Q: How can a small helical binder cover a site where exposed aromatic rings, which favor nonpolar company, lie among charges and backbone groups that need polar partners?

A: That is the problem on this face of the Holliday junction nuclease RuvC from Fuhrmanvirinae. The structures and outcomes here are all computed, and none is a laboratory measurement.

Q: The target is MPILTMGIDQSLSCTGVVLHQVEDDGSRAVVYSETISTTKDPSKSPIADTIIRSKIIADKLLDIQICWQPDYVALENLSYGSVGSATRNLAVLFGVICTTMGLQDPNAVPPTTLKKFATGNGKATKKEVLEAIDREDPAFYNFLTKVTLKGGRHDLADAFWIAKWIENENRKKP

The starting 65-residue minibinder is DRKEKDIKKLEERAVKVFELYMKQKEEIAESKSSDDEYKEKMKKVYVRFMKRMNFLLILYEAALE

Co-folded model of the target and the binder:
């Protein structure tokens, strides 16, 4: 049975998106990827800037969702380990994405769970997470080696594994 | 040669994407849709096909480097 999944590695500066397809014959591949970038507007208060950028990102994600109509959508879950503006900003972004895309009970994977899924090691480095893609989708891995860090190489790598993670979570369901 | 194998797989994917597109167009043409439903369905299928093919081109160019 074919399964199309959408993995989202959200951040205000660079959001990675991957559409991953399992075909009827069981073949698997990334069929689309995109990065969504926004920049801070210093003329606005910090909270206004965060809300505006979150809406820009969420609207573009909704457009992708409407175009592709994935069977499952997943995001990276919030990390609870620090208090500060970055954590608050990610929570705003997460909420705006979920409400815009109609995800009341979103599939959200914890970062350590994702790293363990991708590599077998919950403490894997960004490099190890990226390199693990070569075993699953060599063409996409080769493409990512040519994407710059600023261009979202690791954001797309994480989005790939998020899409693969939610596929795996739903493969066992009757 | 790995590079040559990867390129061949991408070419095979392109053929399958085109075949899927042609099948989807036939299914829409055979459905009992209003004129507006027909146009909307065809547009969606075409846009998705074009995005898949463009992404395959991006992967293909990366494989040639």
């Amino acid at each position: 049975m074919p399964i199309l999944t959408m993995g989202i590695d959200q951040s205000l500066s660079c959001t990675g998106v991957v559409l991953h397809q399992v075909e009827d014959d069981g073949s698997r591949a990334v069929v689309y990827s995109e990065t969504i970038s926004t920049t801070k507007d210093p003329s606005k208060s910090p909270i206004a800037d965060t809300i505006i950028r979150s809406k820009i990102i969420a609207d573009k994600l909704l457009d992708i969702q409407i175009c592709w109509q994935p069977d499952y959508v997943a995001l990276e879950n919030l990390s609870y380990g620090s208090v500060g503006s970055a954590t608050r900003n990610l929570a705003v972004l997460f909420g705006v994405i979920c409400t815009t895309m109609g995800l009341q009970d979103p599939n959200a994977v914890p970062p350590t769970t994702l790293k363990k899924f991708a590599t077998g090691n919950g403490k894997a480095t960004k490099k190890e997470v990226l390199e693990a893609i070569d075993r699953e989708d060599p063409a996409f891995y080769n493409f990512l080696t040519k994407v710059t860090l600023k261009g979202g190489r690791h954001d797309l790598a994480d989005a790939f594994w998020i899409a693969k993670w939610i596929e795996n979570e739903n493969r066992k369901k009757p | 040669d790995r590079k040559e194998k990867d390129i061949k797989k991408l070419e095979e994917r392109a053929v399958k994407v085109f075949e899927l597109y042609m099948k989807q167009k036939e299914e829409i043409a055979e459905s009992k849709s209003s004129d507006d439903e027909y146009k909307e369905k065809m547009k969606k299928v075409y846009v998705r096909f074009m995005k898949r093919m463009n992404f395959l081109l991006i992967l293909y160019e990366a494989a040639l480097e």

How do they meet?

A: In the binder's second helix, F55 lies across target V30, V31, Y32, S33 and F140, while R52 forms a salt bridge with target E23. From the first helix, R2 and K16 pair with target D134 and D25.

Q: What does Y46K/E65D do to this binder?

A: The modelled interaction stays about the same. Position 46, in the second helix, makes no steady contact either way. In the terminal loop, the shorter D65 gives up a salt bridge to target K146, which therefore seems dispensable. The start remains the working design.

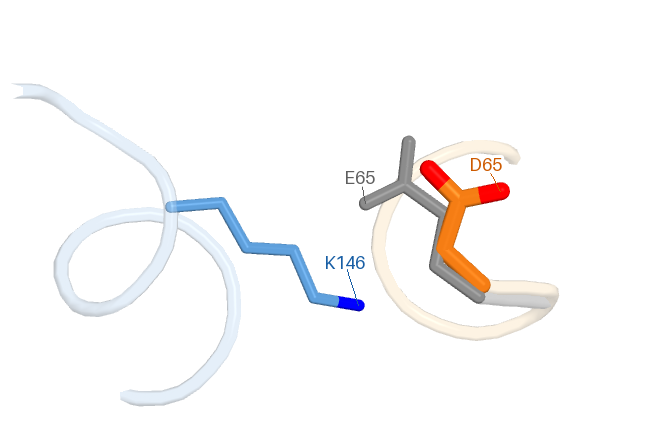
E65D near target K146, with the old side chain gray, the new one orange and target residues blue. Here and below, any dashes link polar atoms that lie close in one sampled model; the text goes by what most predictions agree on, which may be fewer bonds.

Q: And A62Q/E65W?

A: The modelled interaction gets much weaker. Q62, late in the second helix, keeps alanine's backbone hydrogen bonds to target N142 and K146, while W65 loses the salt bridge and only grazes K146. Added bulk at either position may be responsible.

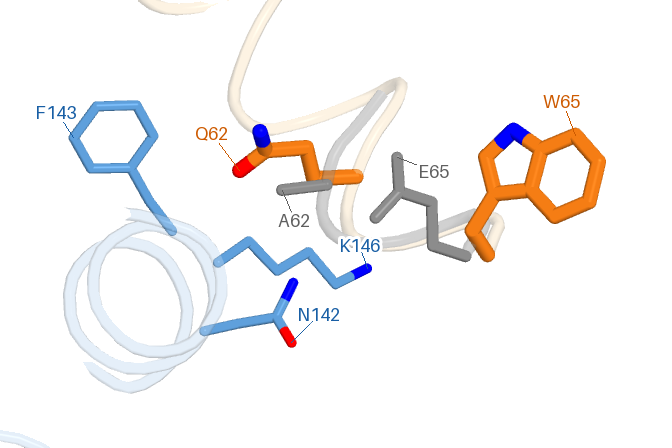
A62Q/E65W beside target N142, F143 and K146.

Q: What about K51L/L59M, both in the second helix?

A: This variant is predicted to bind far more weakly. L51 keeps lysine's contact with target W68 but loses C67. M59 adds target F140 to leucine's A139 and F143, while binder E65 stops packing against K146. These shifts do not single out a cause.

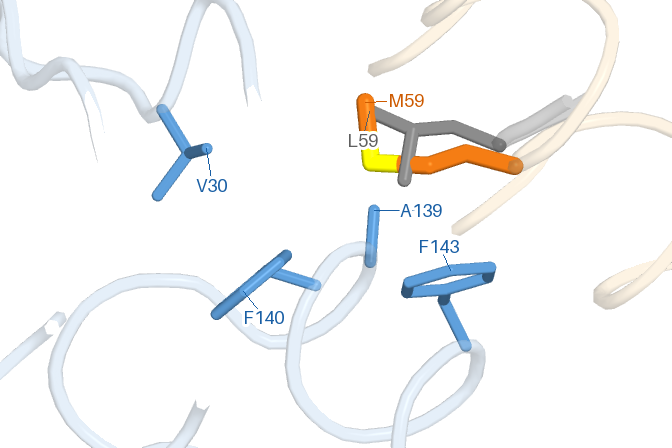
L59M with target V30, A139, F140 and F143.

Q: How does K16Q/R52Y fare?

A: Modelled binding weakens sharply, and no reliable pose emerges. Both positive partners for target D25 and E23 are gone, a plausible cause, though their shares are unknown.

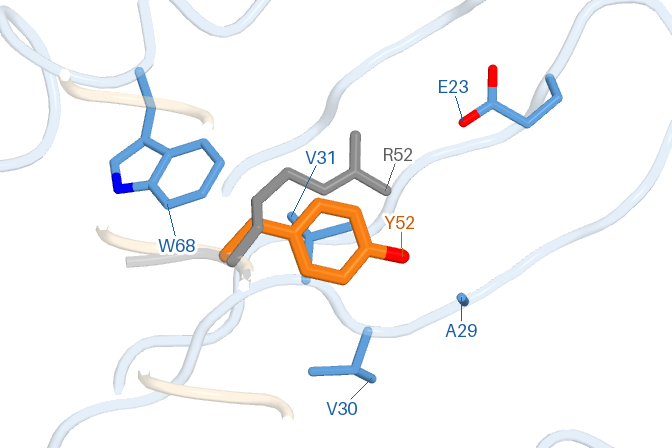
R52Y near target E23, V31 and W68.

Q: What happens with K51L/I58L?

A: The modelled interaction gets stronger, and this becomes the working design. L51 now packs against target Y32 as well as W68, rings that should suit a nonpolar side chain. L58 touches target F143 as isoleucine did, and binder R48 reaches target C67, though the polar bonds to K146 lapse. Credit belongs to the pair, but it suggests L59M was the earlier liability.

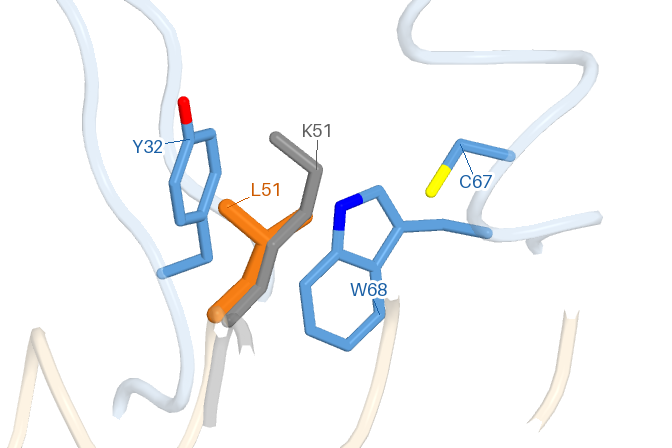
K51L beside target Y32, C67 and W68.

Q: From there, R13L/L51D?

A: The predicted interaction is much weaker, with no dependable placement. Leucine's side chain cannot replace the hydrogen bond from R13, in the first helix, to target V30's backbone. Aspartate brings charge to the position that faced the aromatic rings. Either could hurt.

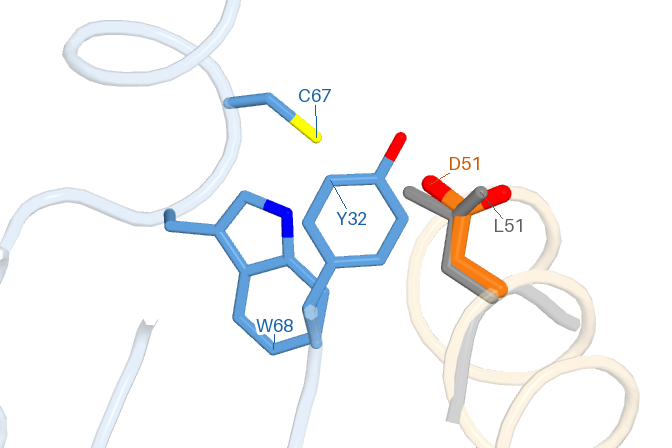
L51D near target Y32, C67 and W68.

Q: R2Y/R13H?

A: Modelled binding falls steeply, and the pose is uncertain. Tyrosine cannot form R2's salt bridge with target D134, and histidine may be too short to reach target V30's backbone.

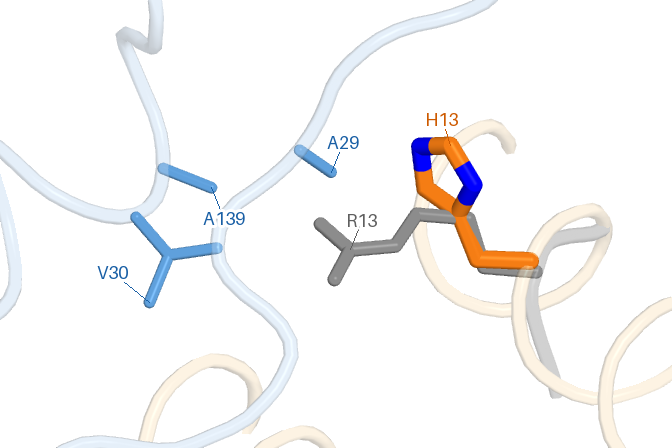
R13H near target A29, V30 and A139, with the variant laid onto the earlier design's pose.

Q: What comes of L10Q/L51P?

A: A much weaker modelled interaction, without a trustworthy pose. L10 only brushed target A139. Proline is the likelier problem, since it tends to break helices and replaces the leucine that met target Y32 and W68.

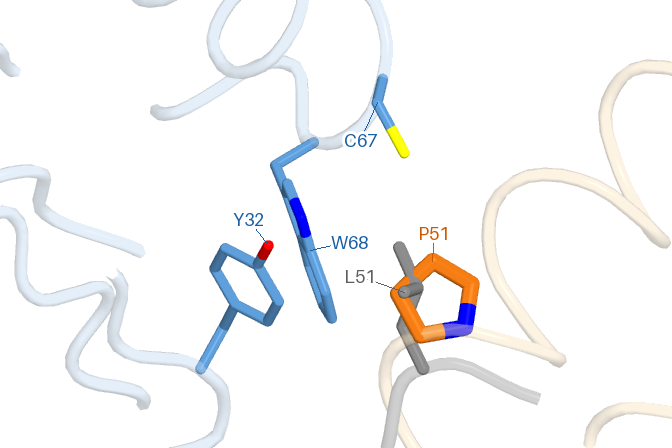
L51P near target Y32, C67 and W68.

Q: And R13N/F55Y?

A: Predicted binding is far weaker, and the binder has no convincing placement. Asparagine lacks R13's reach, while tyrosine adds a hydroxyl to the ring at the center of the interface. Their effects cannot be separated.

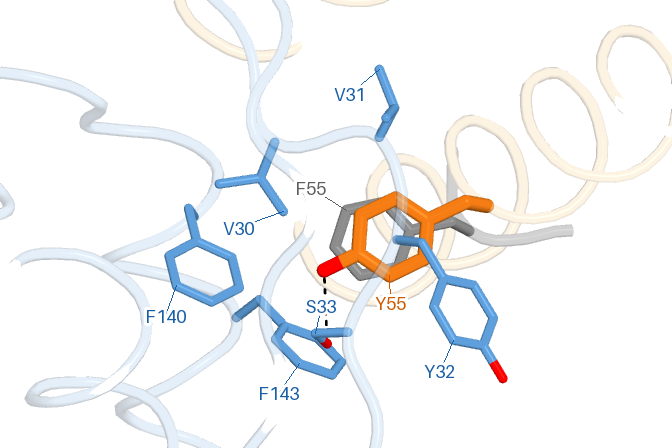
F55Y among target V30, V31, Y32, S33, F140 and F143.

Q: What does D6H/R13Y do?

A: It greatly weakens the modelled interaction. H6 reaches target P138, where aspartate had no steady contact. Y13 trades the V30 backbone bond for a hydrogen bond to target E23 and packing on A29. Binder L51 and L58 lose target Y32 and F143 respectively, so the new contacts may disturb the fit.

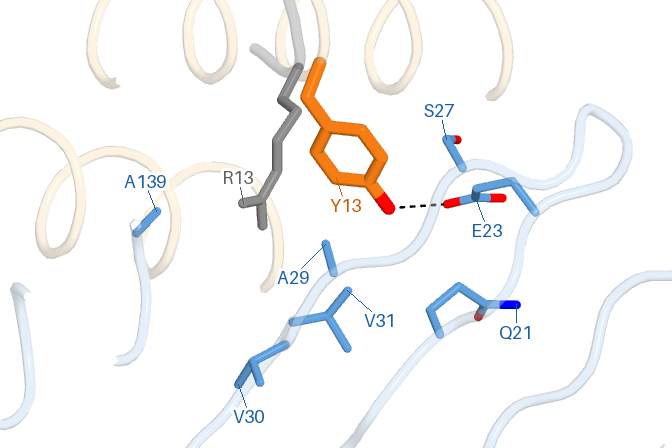
R13Y with target E23, A29, V30 and their neighbors.

Q: V47I/E65D?

A: The modelled interaction is essentially unchanged, so the working design stays. Either residue at 47 just skims target C67, and either acid at 65 rests against target K146.

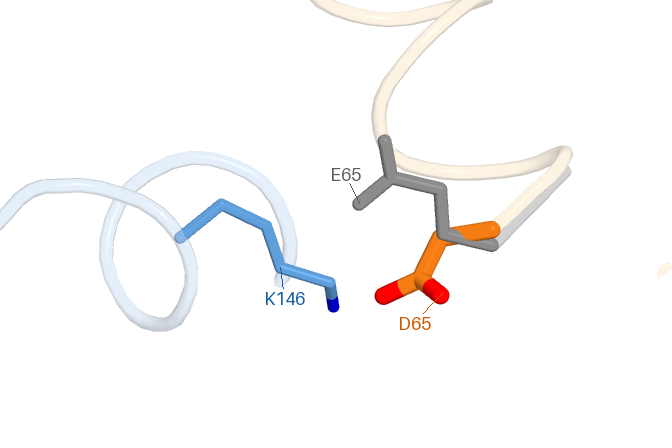
E65D beside target K146.

Q: How about R2G/R13Y?

A: The prediction is for much weaker binding. G2 loses the salt bridge to target D134, and Y13 again bonds to target E23 instead of V30. Every replacement of R13 has fared badly, suggesting its backbone bond matters, although none came alone.

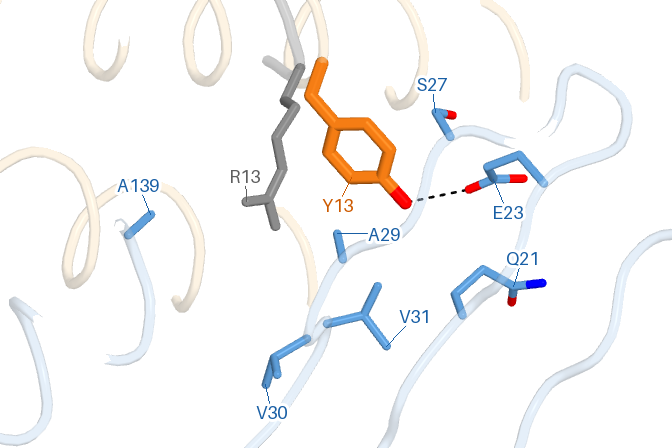
R13Y near target E23, A29, V30 and V31.

Q: What follows from L51A/R52Q?

A: The modelled interaction becomes far weaker. A51 keeps target Y32 but loses W68. Q52 retains W68 but loses arginine's packing on target V31 and its bridge to E23. Reduced coverage and lost charge pairing could both contribute.

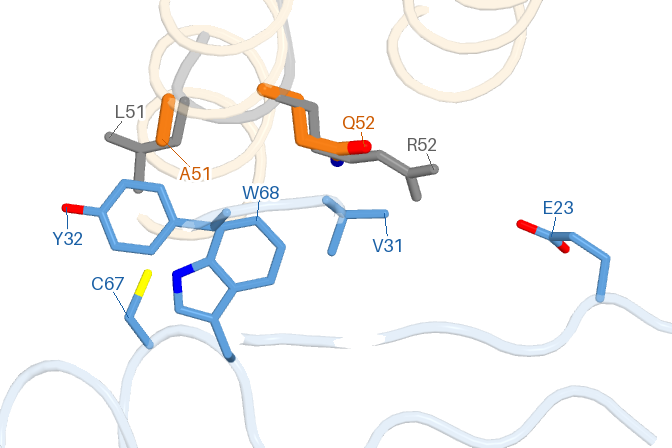
L51A/R52Q with target E23, V31, Y32, C67 and W68.

Q: And L51Y/F55Y?

A: Computed binding weakens greatly. Y51 adds target C67, and Y55 keeps phenylalanine's contacts while hydrogen bonding to target S33. However, binder R48 and L58 lose target C67 and F143. The larger side chains may shift the helix, or burying hydroxyls may cost more than the bond repays.

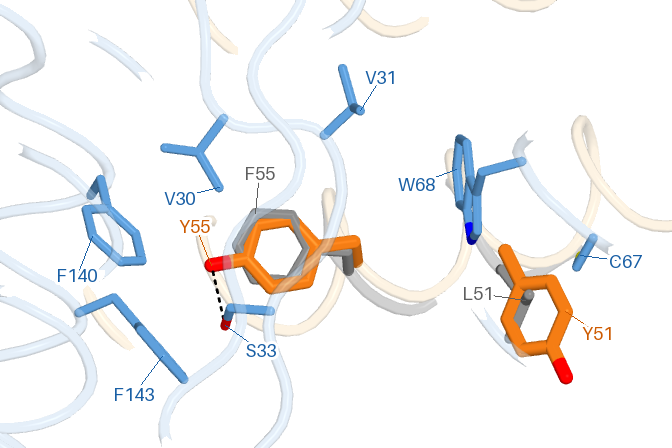
L51Y/F55Y with target V30, S33, C67, W68 and nearby residues.

Q: What about L59F/E65D?

A: The modelled interaction gets much weaker. F59 adds target V30 and F140 to leucine's contacts, but binder A62 loses its backbone bond to target N142. D65 still meets target K146 and was tolerated before, so the larger ring is the likely cause.

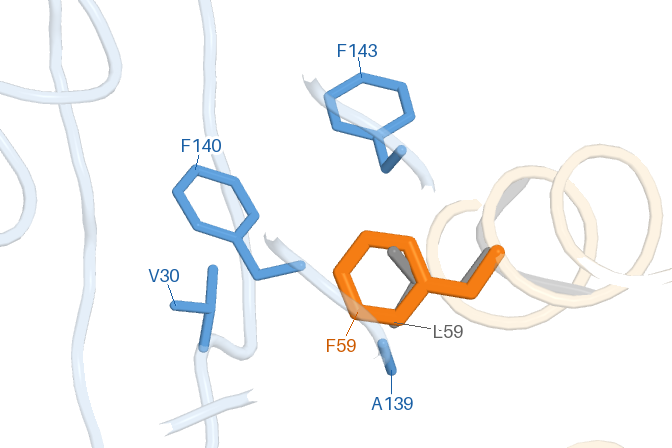
L59F among target V30, A139, F140 and F143.

Q: How does D6I/K44R turn out?

A: The modelled interaction strengthens, making this the working design. I6 packs on target P138 and A139, nonpolar surface that aspartate left unused, and binder L10 settles against A139. Like lysine, R44 only grazes target I66 and Q69, now also C67. Binder R48 gains a hydrogen bond to Q69 and A62 regains its bond to target K146, though L58 leaves F143. I6 offers the clearer explanation, but is not tested alone.

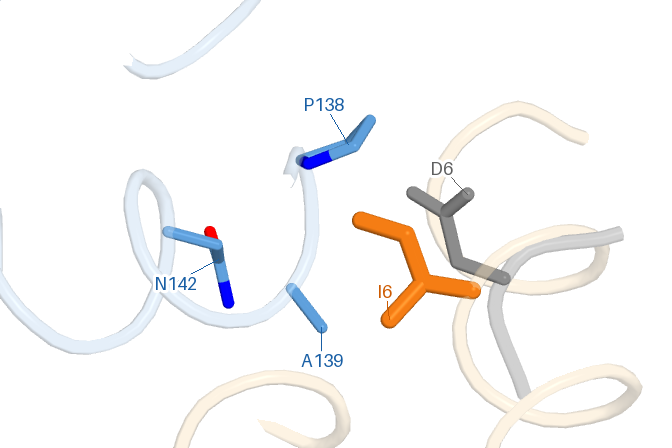
D6I beside target P138, A139 and N142.

Q: On that background, L59F/E65S?

A: Predicted binding drops sharply. Position 65 hardly touches target K146 before or after. F59 again reaches target V30, while binder R13 loses its bond there and A62 its bond to K146. The ring may be wedging the surfaces apart.

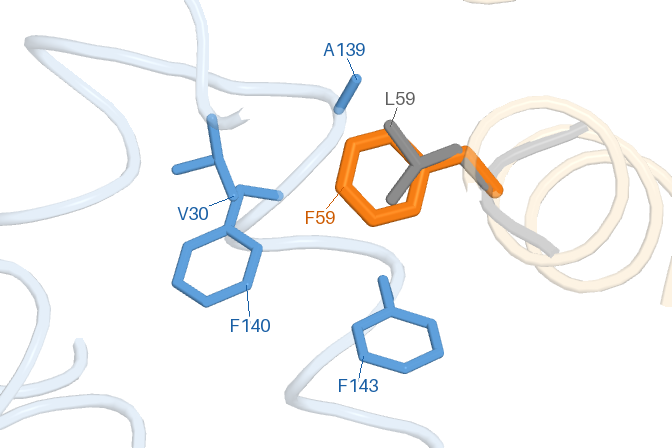
L59F with target V30, A139, F140 and F143.

Q: A62L/A63T?

A: The result is a much weaker modelled interaction. L62 keeps target N142 and F143 but loses the backbone bond to K146, although binder E65 regains its salt bridge there. Position 63 only skims N142 either way. Leucine may be too large, or threonine may suit the helix poorly.

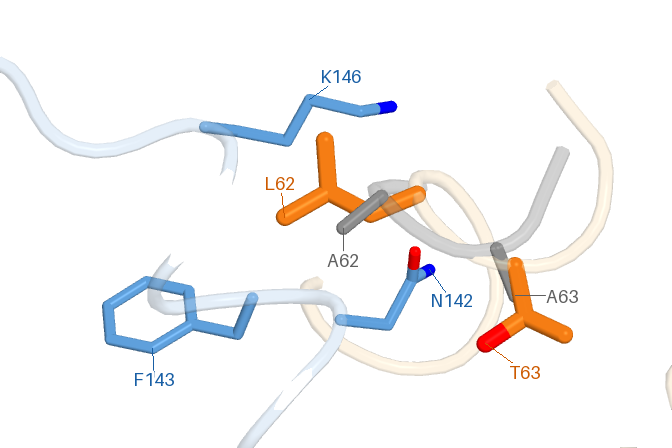
A62L/A63T near target N142, F143 and K146.

Q: And I6V/A62E?

A: The modelled interaction is far weaker. V6 keeps isoleucine's contacts with target P138 and A139, and E62 adds a salt bridge to target K146. But binder R13 swaps its V30 bond for a bridge to target D137, and R48 lets go of target Q69. As with glutamine and leucine, bulk at 62 may be costly, though valine could contribute.

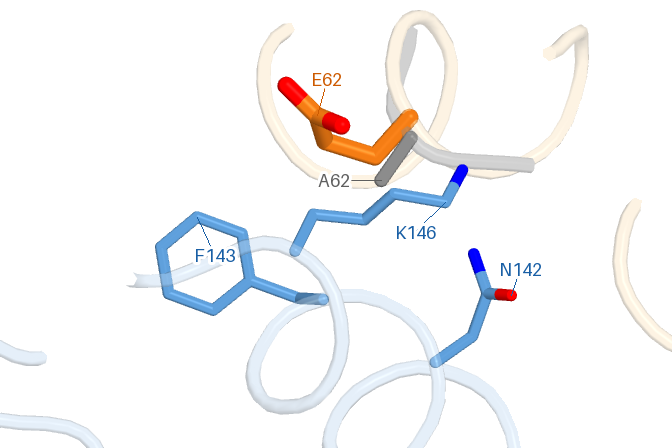
A62E beside target N142, F143 and K146.

Q: Which design is best overall?

A: The one carrying D6I/K44R/K51L/I58L, which has a confidently predicted interface and stronger modelled binding than the start. Its sequence is DRKEKIIKKLEERAVKVFELYMKQKEEIAESKSSDDEYKEKMKRVYVRFMLRMNFLLLLYEAALE

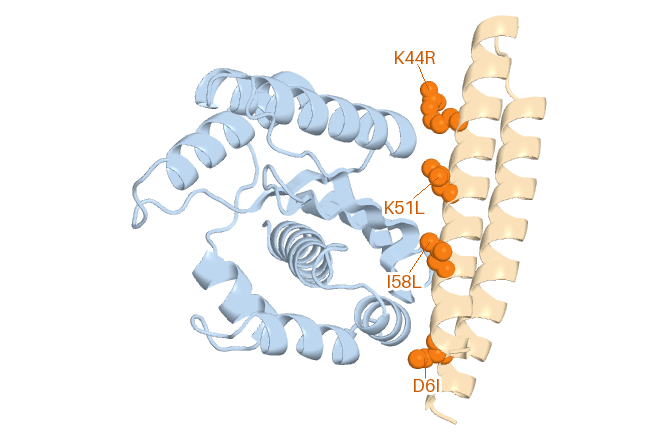
The final complex, with the target pale blue, the binder pale orange and side chains that differ from the start as orange spheres.

Q: What does this target want from a binder?

A: The predictions favor closely fitted nonpolar side chains: phenylalanine at binder position 55 across the target strand, leucine at 51 against target Y32 and W68, leucine at 59 against A139, F140 and F143, and isoleucine at 6 over P138 and A139. Alanine suits 62, where the backbone bonds to the target helix.

Around these, they favor long, positive side chains: binder R13 to target V30's backbone, R52 to E23, R2 to D134, K16 to D25, and R48 by C67, W68 and Q69. Positions 46, 47 and 65 tolerate some change.

They disfavor tyrosine at 55, methionine or phenylalanine at 59, larger residues at 62, and aspartate, proline, alanine or tyrosine at 51. All are inferences from paired substitutions, but extra contacts repeatedly accompany weaker predicted binding when existing ones are displaced.